# A minibinder against MMS19

The target is the MMS19 nucleotide excision repair protein from Actinomycetes.

Target sequence: MDRHKWTDLGEGGIALSERIMEFISARDPDRVRELFFLIEEAVVPVNGPMRVGAEAVSACLVQGLLSATPSSRREILYLLFQLAGGVVDTPDSNLVHGVRRELELGFPIYGQIAEVGTSDERLQCIDLLSLCARFNKPCLDRATSLMRRIAEVGDREASTVSVELEDLRRDGYIP

Starting minibinder: MSEEEKEEIEEQIEFVLEKGREYLETGDSELLFDIFQTFMRLKISGRVDPEDLAELVEIYLEIKGKV

The two are predicted to dock like this:
Amino acid sequence: MDRHKWTDLGEGGIALSERIMEFISARDPDRVRELFFLIEEAVVPVNGPMRVGAEAVSACLVQGLLSATPSSRREILYLLFQLAGGVVDTPDSNLVHGVRRELELGFPIYGQIAEVGTSDERLQCIDLLSLCARFNKPCLDRATSLMRRIAEVGDREASTVSVELEDLRRDGYIP
Amino acid sequence: MSEEEKEEIEEQIEFVLEKGREYLETGDSELLFDIFQTFMRLKISGRVDPEDLAELVEIYLEIKGKV
Repeated sequence: MDRHKWTDLGEGGIALSERIMEFISARDPDRVRELFFLIEEAVVPVNGPMRVGAEAVSACLVQGLLSATPSSRREILYLLFQLAGGVVDTPDSNLVHGVRRELELGFPIYGQIAEVGTSDERLQCIDLLSLCARFNKPCLDRATSLMRRIAEVGDREASTVSVELEDLRRDGYIP
Repeated sequence: MSEEEKEEIEEQIEFVLEKGREYLETGDSELLFDIFQTFMRLKISGRVDPEDLAELVEIYLEIKGKV
């Protein structure tokens, strides 16, 4: 599966895979941000639909959290958050199903970051988890359980979780 | 949508526009994360009317072009 995803996207796919690898390992915040916008434009542009390649990008970003630098980890989480938004925003398709599946595989990693990450990384995880909660019942249960644990860490986390749980309640996902 | 929720959304729209313009004038990179987070929450919410959303997308793209 993963060994041939990039060649299926042609020459642009190989360049994208190289940009993602550089993005994950980059230590210069300015370079991280530059690469962030290149990847965003390729697969989840703000002024258009989620694009082919988003599933492969999601898979790399989820795995990339394990080897991220202090400069890249929050930005990886933010791209995953945008991809989760694309899943929520987009009518069902093979692309949407693929991206959702890859994001779901990241739950153990989101849980690890919640326990040992920085406060900024935990806050970004709460945002990502709030969107993942909307995917299906198992994701709802797992994401809300993790968010409630994160809320015990500190006042910033508790406040953010409270807002996201109220949004889920308002939207009919939880009582 | 409650009046409280509507007011919150309007405040968030104003935040993105105000801080986005500040970034465009000053280049202060510390503003960017909060701008991007607030922008994306608004976009994903589906609760922003089309004219406001278009304005938000425009300033986001201007910021992106400066980075």

All structures and binding effects described here are computed predictions, not measurements.

## The second helix and its flanking contacts

The first round applies R41K+K64I to the starting design. Binder R41 forms salt bridges with target D127 and E164, while K64 lies against target F37 and pairs with E40 and E41. If tested, the variant should come out far behind the starting design. No reliable binding pose emerges, and either mutation could be responsible.

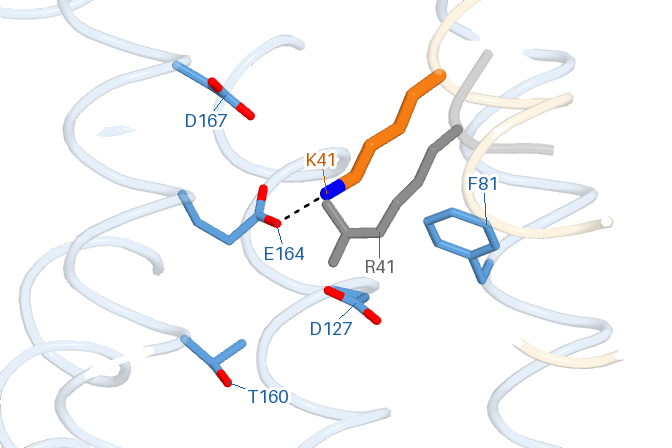
R41K near target D127 and E164, with the old side chain gray, the new one orange and target residues blue. Here and below, any dashes link polar atoms that lie close in one sampled model; only those that persist from model to model count as bonds in the text.

Round 2 makes Q37E, at a glutamine that rests on target Y78 and hydrogen-bonds to Q124 and D127. Binding would probably be compromised. The glutamate loses these contacts and sits near target D127, suggesting that repulsion replaces a favorable polar fit.

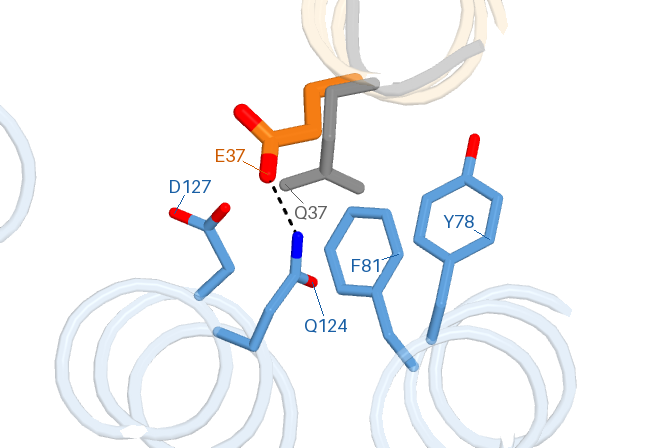
Q37E among target Y78, Q124 and D127.

Round 3 combines R47K+K64F. Binder R47 pairs with target D171 close to the like-charged R170, and K64 meets target F37, E40 and E41. Predicted binding is much lower, with no dependable pose. Phenylalanine cannot form the lysine's salt bridges, but this round does not separate the two mutations.

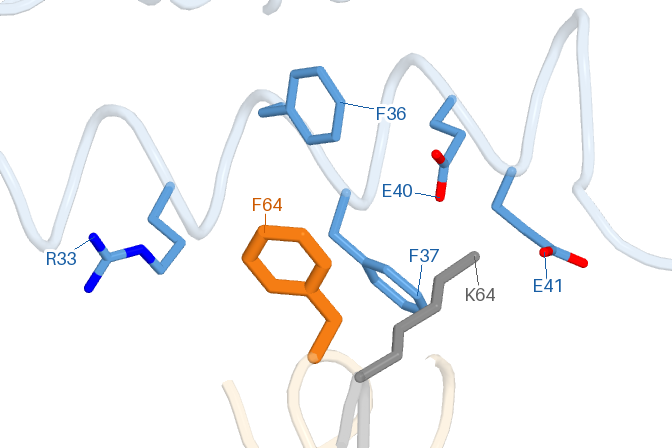
K64F beside target F37, E40 and E41.

Round 4, R41E+R47E, reverses the charges facing target D127 and E164 at one position and D171 at the other. The model suggests that this impairs recognition. Binder E41 now lies near both of its acidic neighbors, and E47 makes no lasting contact. Lost salt bridges and added repulsion are the likely causes.

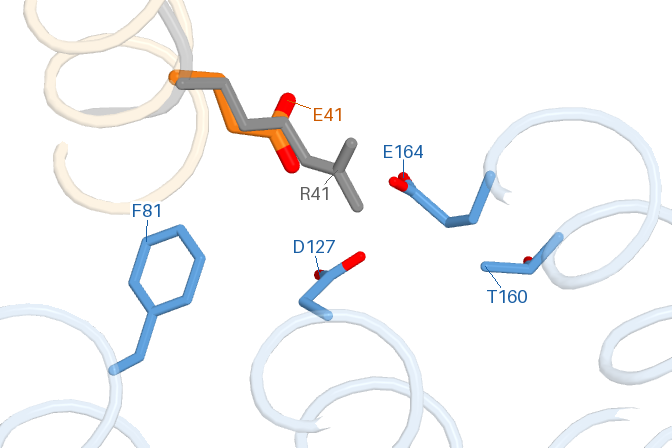
R41E near target D127 and E164.

Round 5 makes R41Q+L61P, changing the partner of target D127 and E164 and a leucine that touches target V46. The binder is predicted to hold the target far less firmly, and its placement becomes uncertain. Glutamine removes a charge and proline tends to disrupt helices, so either could account for the loss.

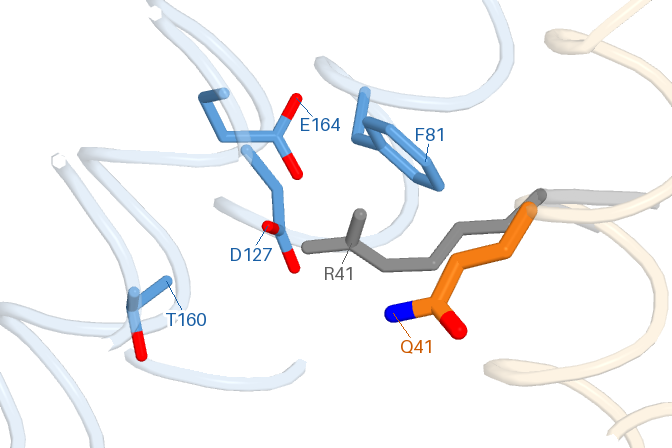
R41Q near target D127 and E164, with the variant overlaid on the earlier design's pose.

## Around target E40 and V46

Round 6 is K43F+Y60H. Both original residues touch target V46, and Y60 also lies against F37 and E40, hydrogen-bonding to the latter. The variant should fall far behind the best design so far, still the starting sequence. No convincing complex forms. Histidine may not span the tyrosine's contacts, but K43F could equally be at fault.

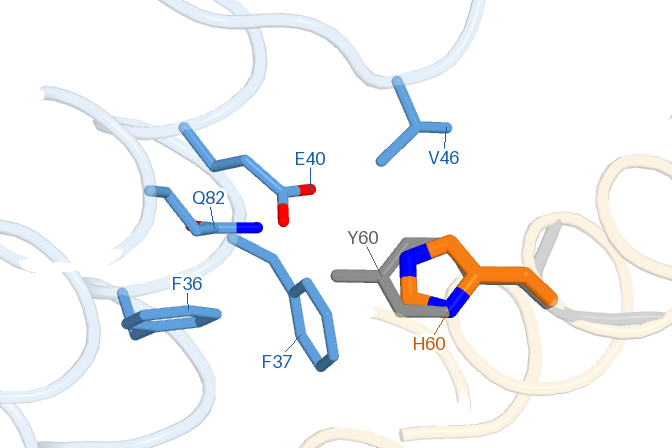
Y60H near target F37, E40 and V46, with the variant superimposed on the earlier design's pose.

Round 7 changes only the lysine that meets target F37, E40 and E41, with K64E. Binding would probably suffer. The glutamate still rests on F37 but loses the salt bridges and approaches E40, so the cost appears to be electrostatic.

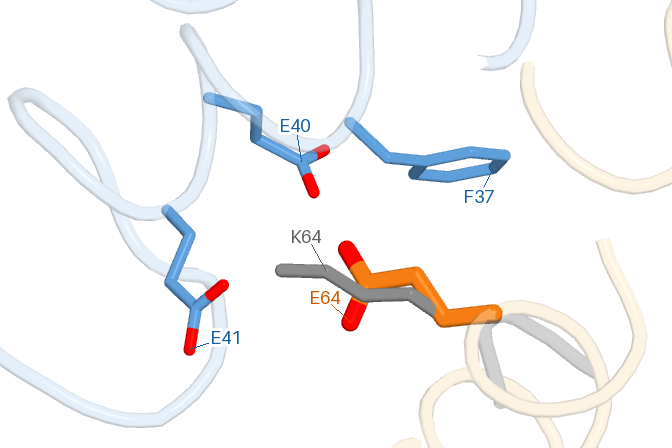
K64E beside target F37, E40 and E41.

Round 8 makes K43L, where the lysine lies against target V46. Computed binding is far lower, and the model finds no trustworthy pose. Leucine would seem a natural neighbor for valine, and the contacts do not explain this result.

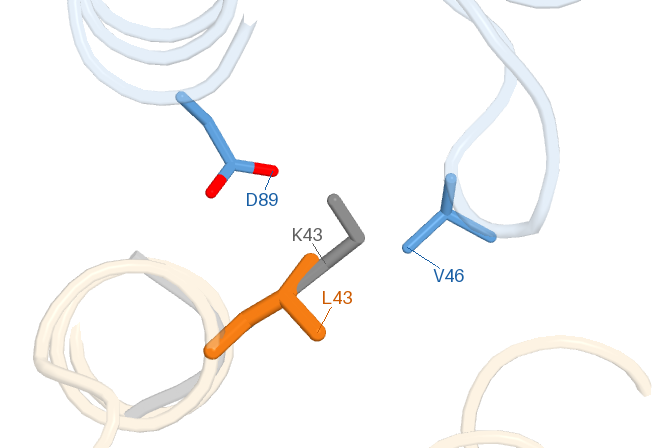
K43L near target V46 and D89.

## The edges of the interface

Round 9 introduces F15W+S29K. Binder F15 has no persistent target contact, and S29 only grazes target R33. According to the model, the pair probably enhances recognition, and it is carried forward as the best design so far. Binder K29 forms a salt bridge with target D30, while W15 stays out of contact. The new ion pair is a plausible cause, though an effect of tryptophan on the binder's fold cannot be excluded.

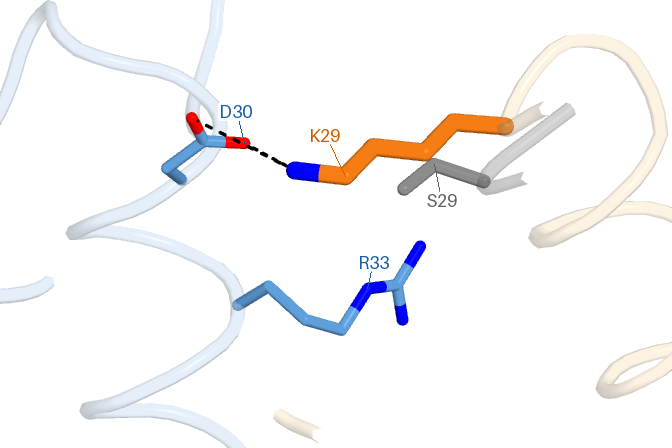
S29K beside target D30 and R33.

Round 10 makes I44L+R47Y. Binder I44 nestles against target F81, G85 and L131, and R47 now pairs with both D167 and D171, still near R170. The binder is expected to hold the target less firmly. Leucine keeps F81 and G85 but loses L131, and tyrosine merely brushes D171. Poorer packing, lost charge pairing or both may be responsible.

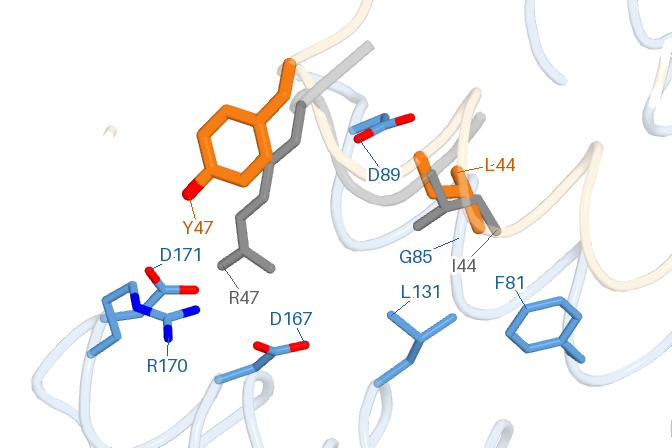
I44L+R47Y near target F81, G85, L131 and D171.

## The acidic patches

Round 11, Y60R+K64E, alters the tyrosine on target F37, E40 and V46 together with the lysine on F37, E40 and E41. It should come out behind the best design so far. Binder R60 pairs with E40 and keeps V46, and K66 picks up target E41, but E64 again lies near E40. Binder M40, K43 and I44 also lose contact with target Y78, V46 and F81, respectively. The new salt bridges apparently cannot offset the repulsion and looser packing.

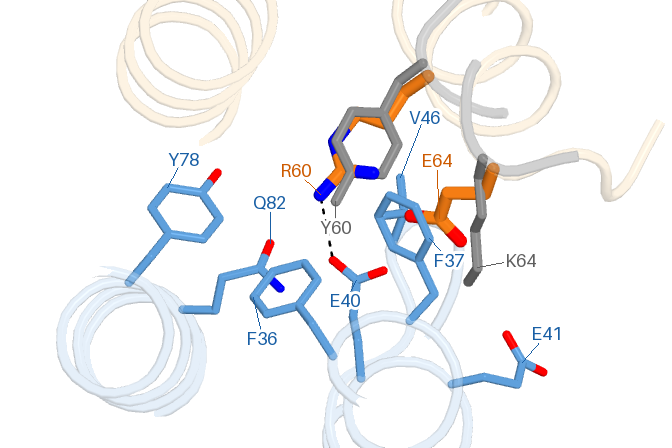
Y60R+K64E among target F37, E40, E41 and V46.

Round 12 makes Q37H, replacing the hydrogen-bond partner of target Q124 and D127. Binding would probably be about the same, and the mutation is not kept. Histidine rests against D127 and hydrogen-bonds to it, though the Q124 bond disappears and binder K29 now lies near the like-charged target R33. Together with Q37E, this suggests that the position needs a hydrogen-bond donor for D127.

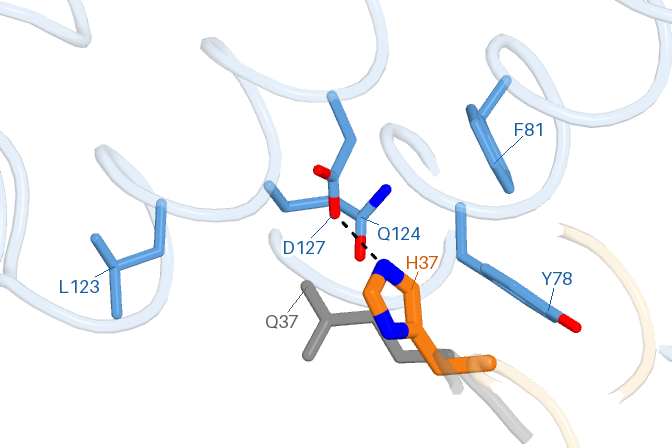
Q37H near target Q124 and D127.

Round 13 tries R47K alone, at the arginine that bridges to target D167 and D171 beside R170. Predicted binding is higher, and this becomes the best design so far. Lysine keeps only the D171 salt bridge but is no longer close to R170, so relief of repulsion may outweigh the lost pairing. This points to K64F as the problem in round 3, although the background differs.

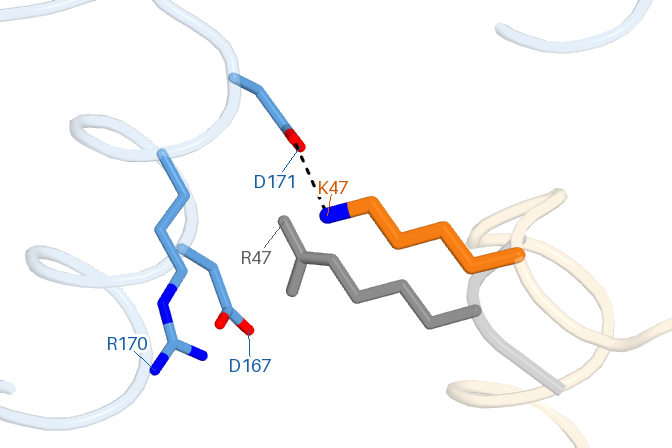
R47K among target D167, R170 and D171.

Round 14 makes K64L, again at the lysine on target F37, E40 and E41. The model indicates severely impaired recognition, with no reliable pose. Leucine could in principle cover F37, but it cannot pair with the glutamates. Charge may not be the whole explanation, since K64E retains a pose and all the variants with a nonpolar residue here lose theirs.

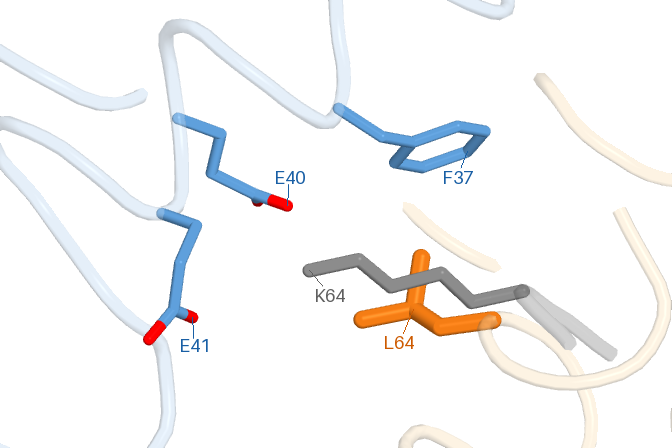
K64L beside target F37, E40 and E41.

## Around target R33 and Y78

Round 15 combines F36L+V57I. Binder F36 lies against target R33, F37 and Y78, with a backbone hydrogen bond to Y78, and V57 just reaches target N47. The binder is predicted to hold the target more firmly, and both mutations join the best design so far. Leucine preserves the phenylalanine's contacts, I57 lightly touches V46 as well as N47, and binder R41 settles against target F81. The overall fit may be closer, but neither mutation can be credited alone.

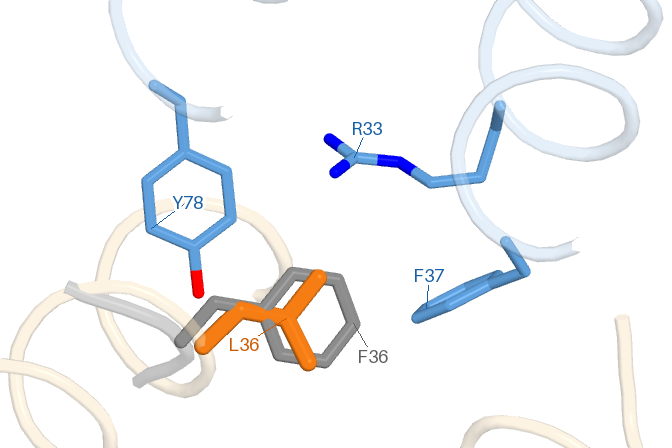
F36L among target R33, F37 and Y78.

Round 16 makes K29M, at the lysine paired with target D30. It should finish behind the best design so far. Methionine leans on target R33 instead, while binder Q37 loses its bond to Q124 and R41 leaves F81. The result supports a role for the D30 salt bridge, though the more distant losses may contribute.

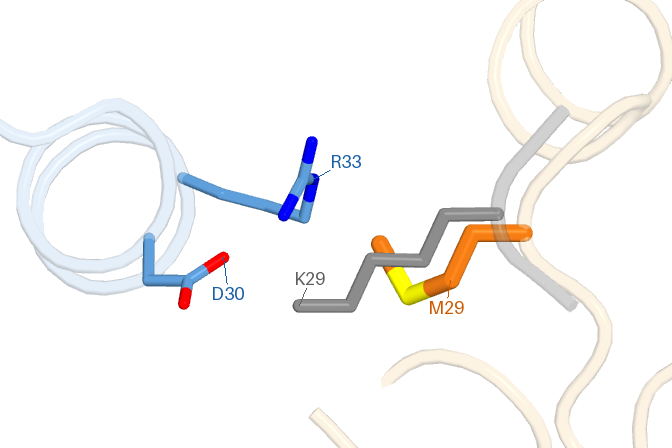
K29M beside target D30 and R33.

Round 17 is F33N+L36F. Binder F33 contacts target R74, E75 and Y78, and L36 contacts R33, F37 and Y78. Binding would probably be little changed, and the pair is not adopted. Binder N33 keeps R74 and hydrogen-bonds to target R33, and F36 retains the leucine's contacts, but Q37 again loses Q124 and R41 loses F81. The new hydrogen bond may compensate for reduced packing.

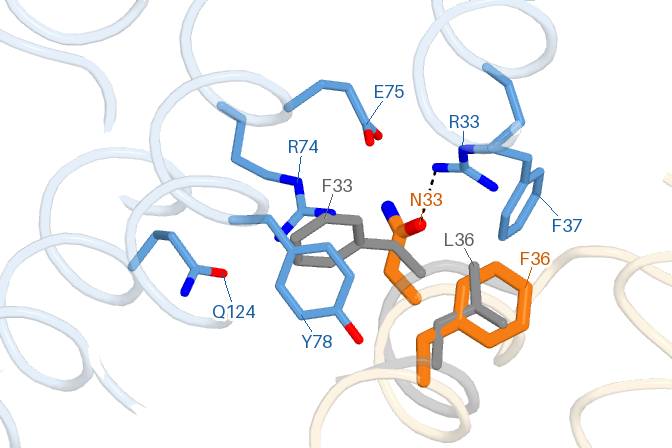
F33N+L36F near target R33, F37, R74 and Y78.

## The interface as a whole

The best design overall comes from round 15 and carries F15W, S29K, F36L, R47K and V57I. It has a confidently modelled interface and is predicted to bind far better than the start.

Final sequence: MSEEEKEEIEEQIEWVLEKGREYLETGDKELLFDILQTFMRLKISGKVDPEDLAELIEIYLEIKGKV

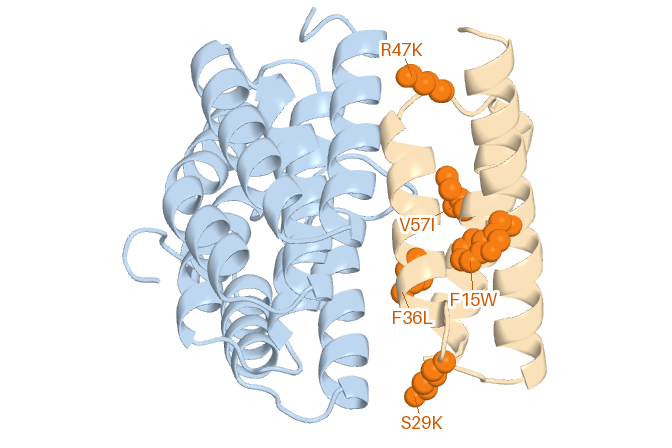
The final complex, with the target pale blue, the binder pale orange and side chains that differ from the start shown as orange spheres.

The predictions favor a largely nonpolar center. Binder L36, M40 and I44 cover target F37, Y78, F81 and L131, while F39, Y60 and L61 gather around target V46. Position 36 accommodates leucine or phenylalanine, and position 33 accepts asparagine, at least alongside L36F. Changes to I44, Y60 and L61 appear only in paired mutations, all predicted to weaken binding, so their individual requirements remain uncertain.

Around this center, the predictions favor positive side chains facing the target's acids: K29 for D30, R41 for D127, K47 for D171 and K64 for E40 and E41. Lysine is preferred to arginine at position 47, beside target R170, which itself pairs with binder E8. Position 37 suits a hydrogen-bond donor such as glutamine or histidine, and position 43 favors lysine over leucine for reasons that remain unclear.

The changes to avoid, by these predictions, are acidic residues facing target D127 or E40, and nonpolar replacements for the lysines at 29, 43 and 64, even where a hydrophobic neighbor makes the exchange look attractive.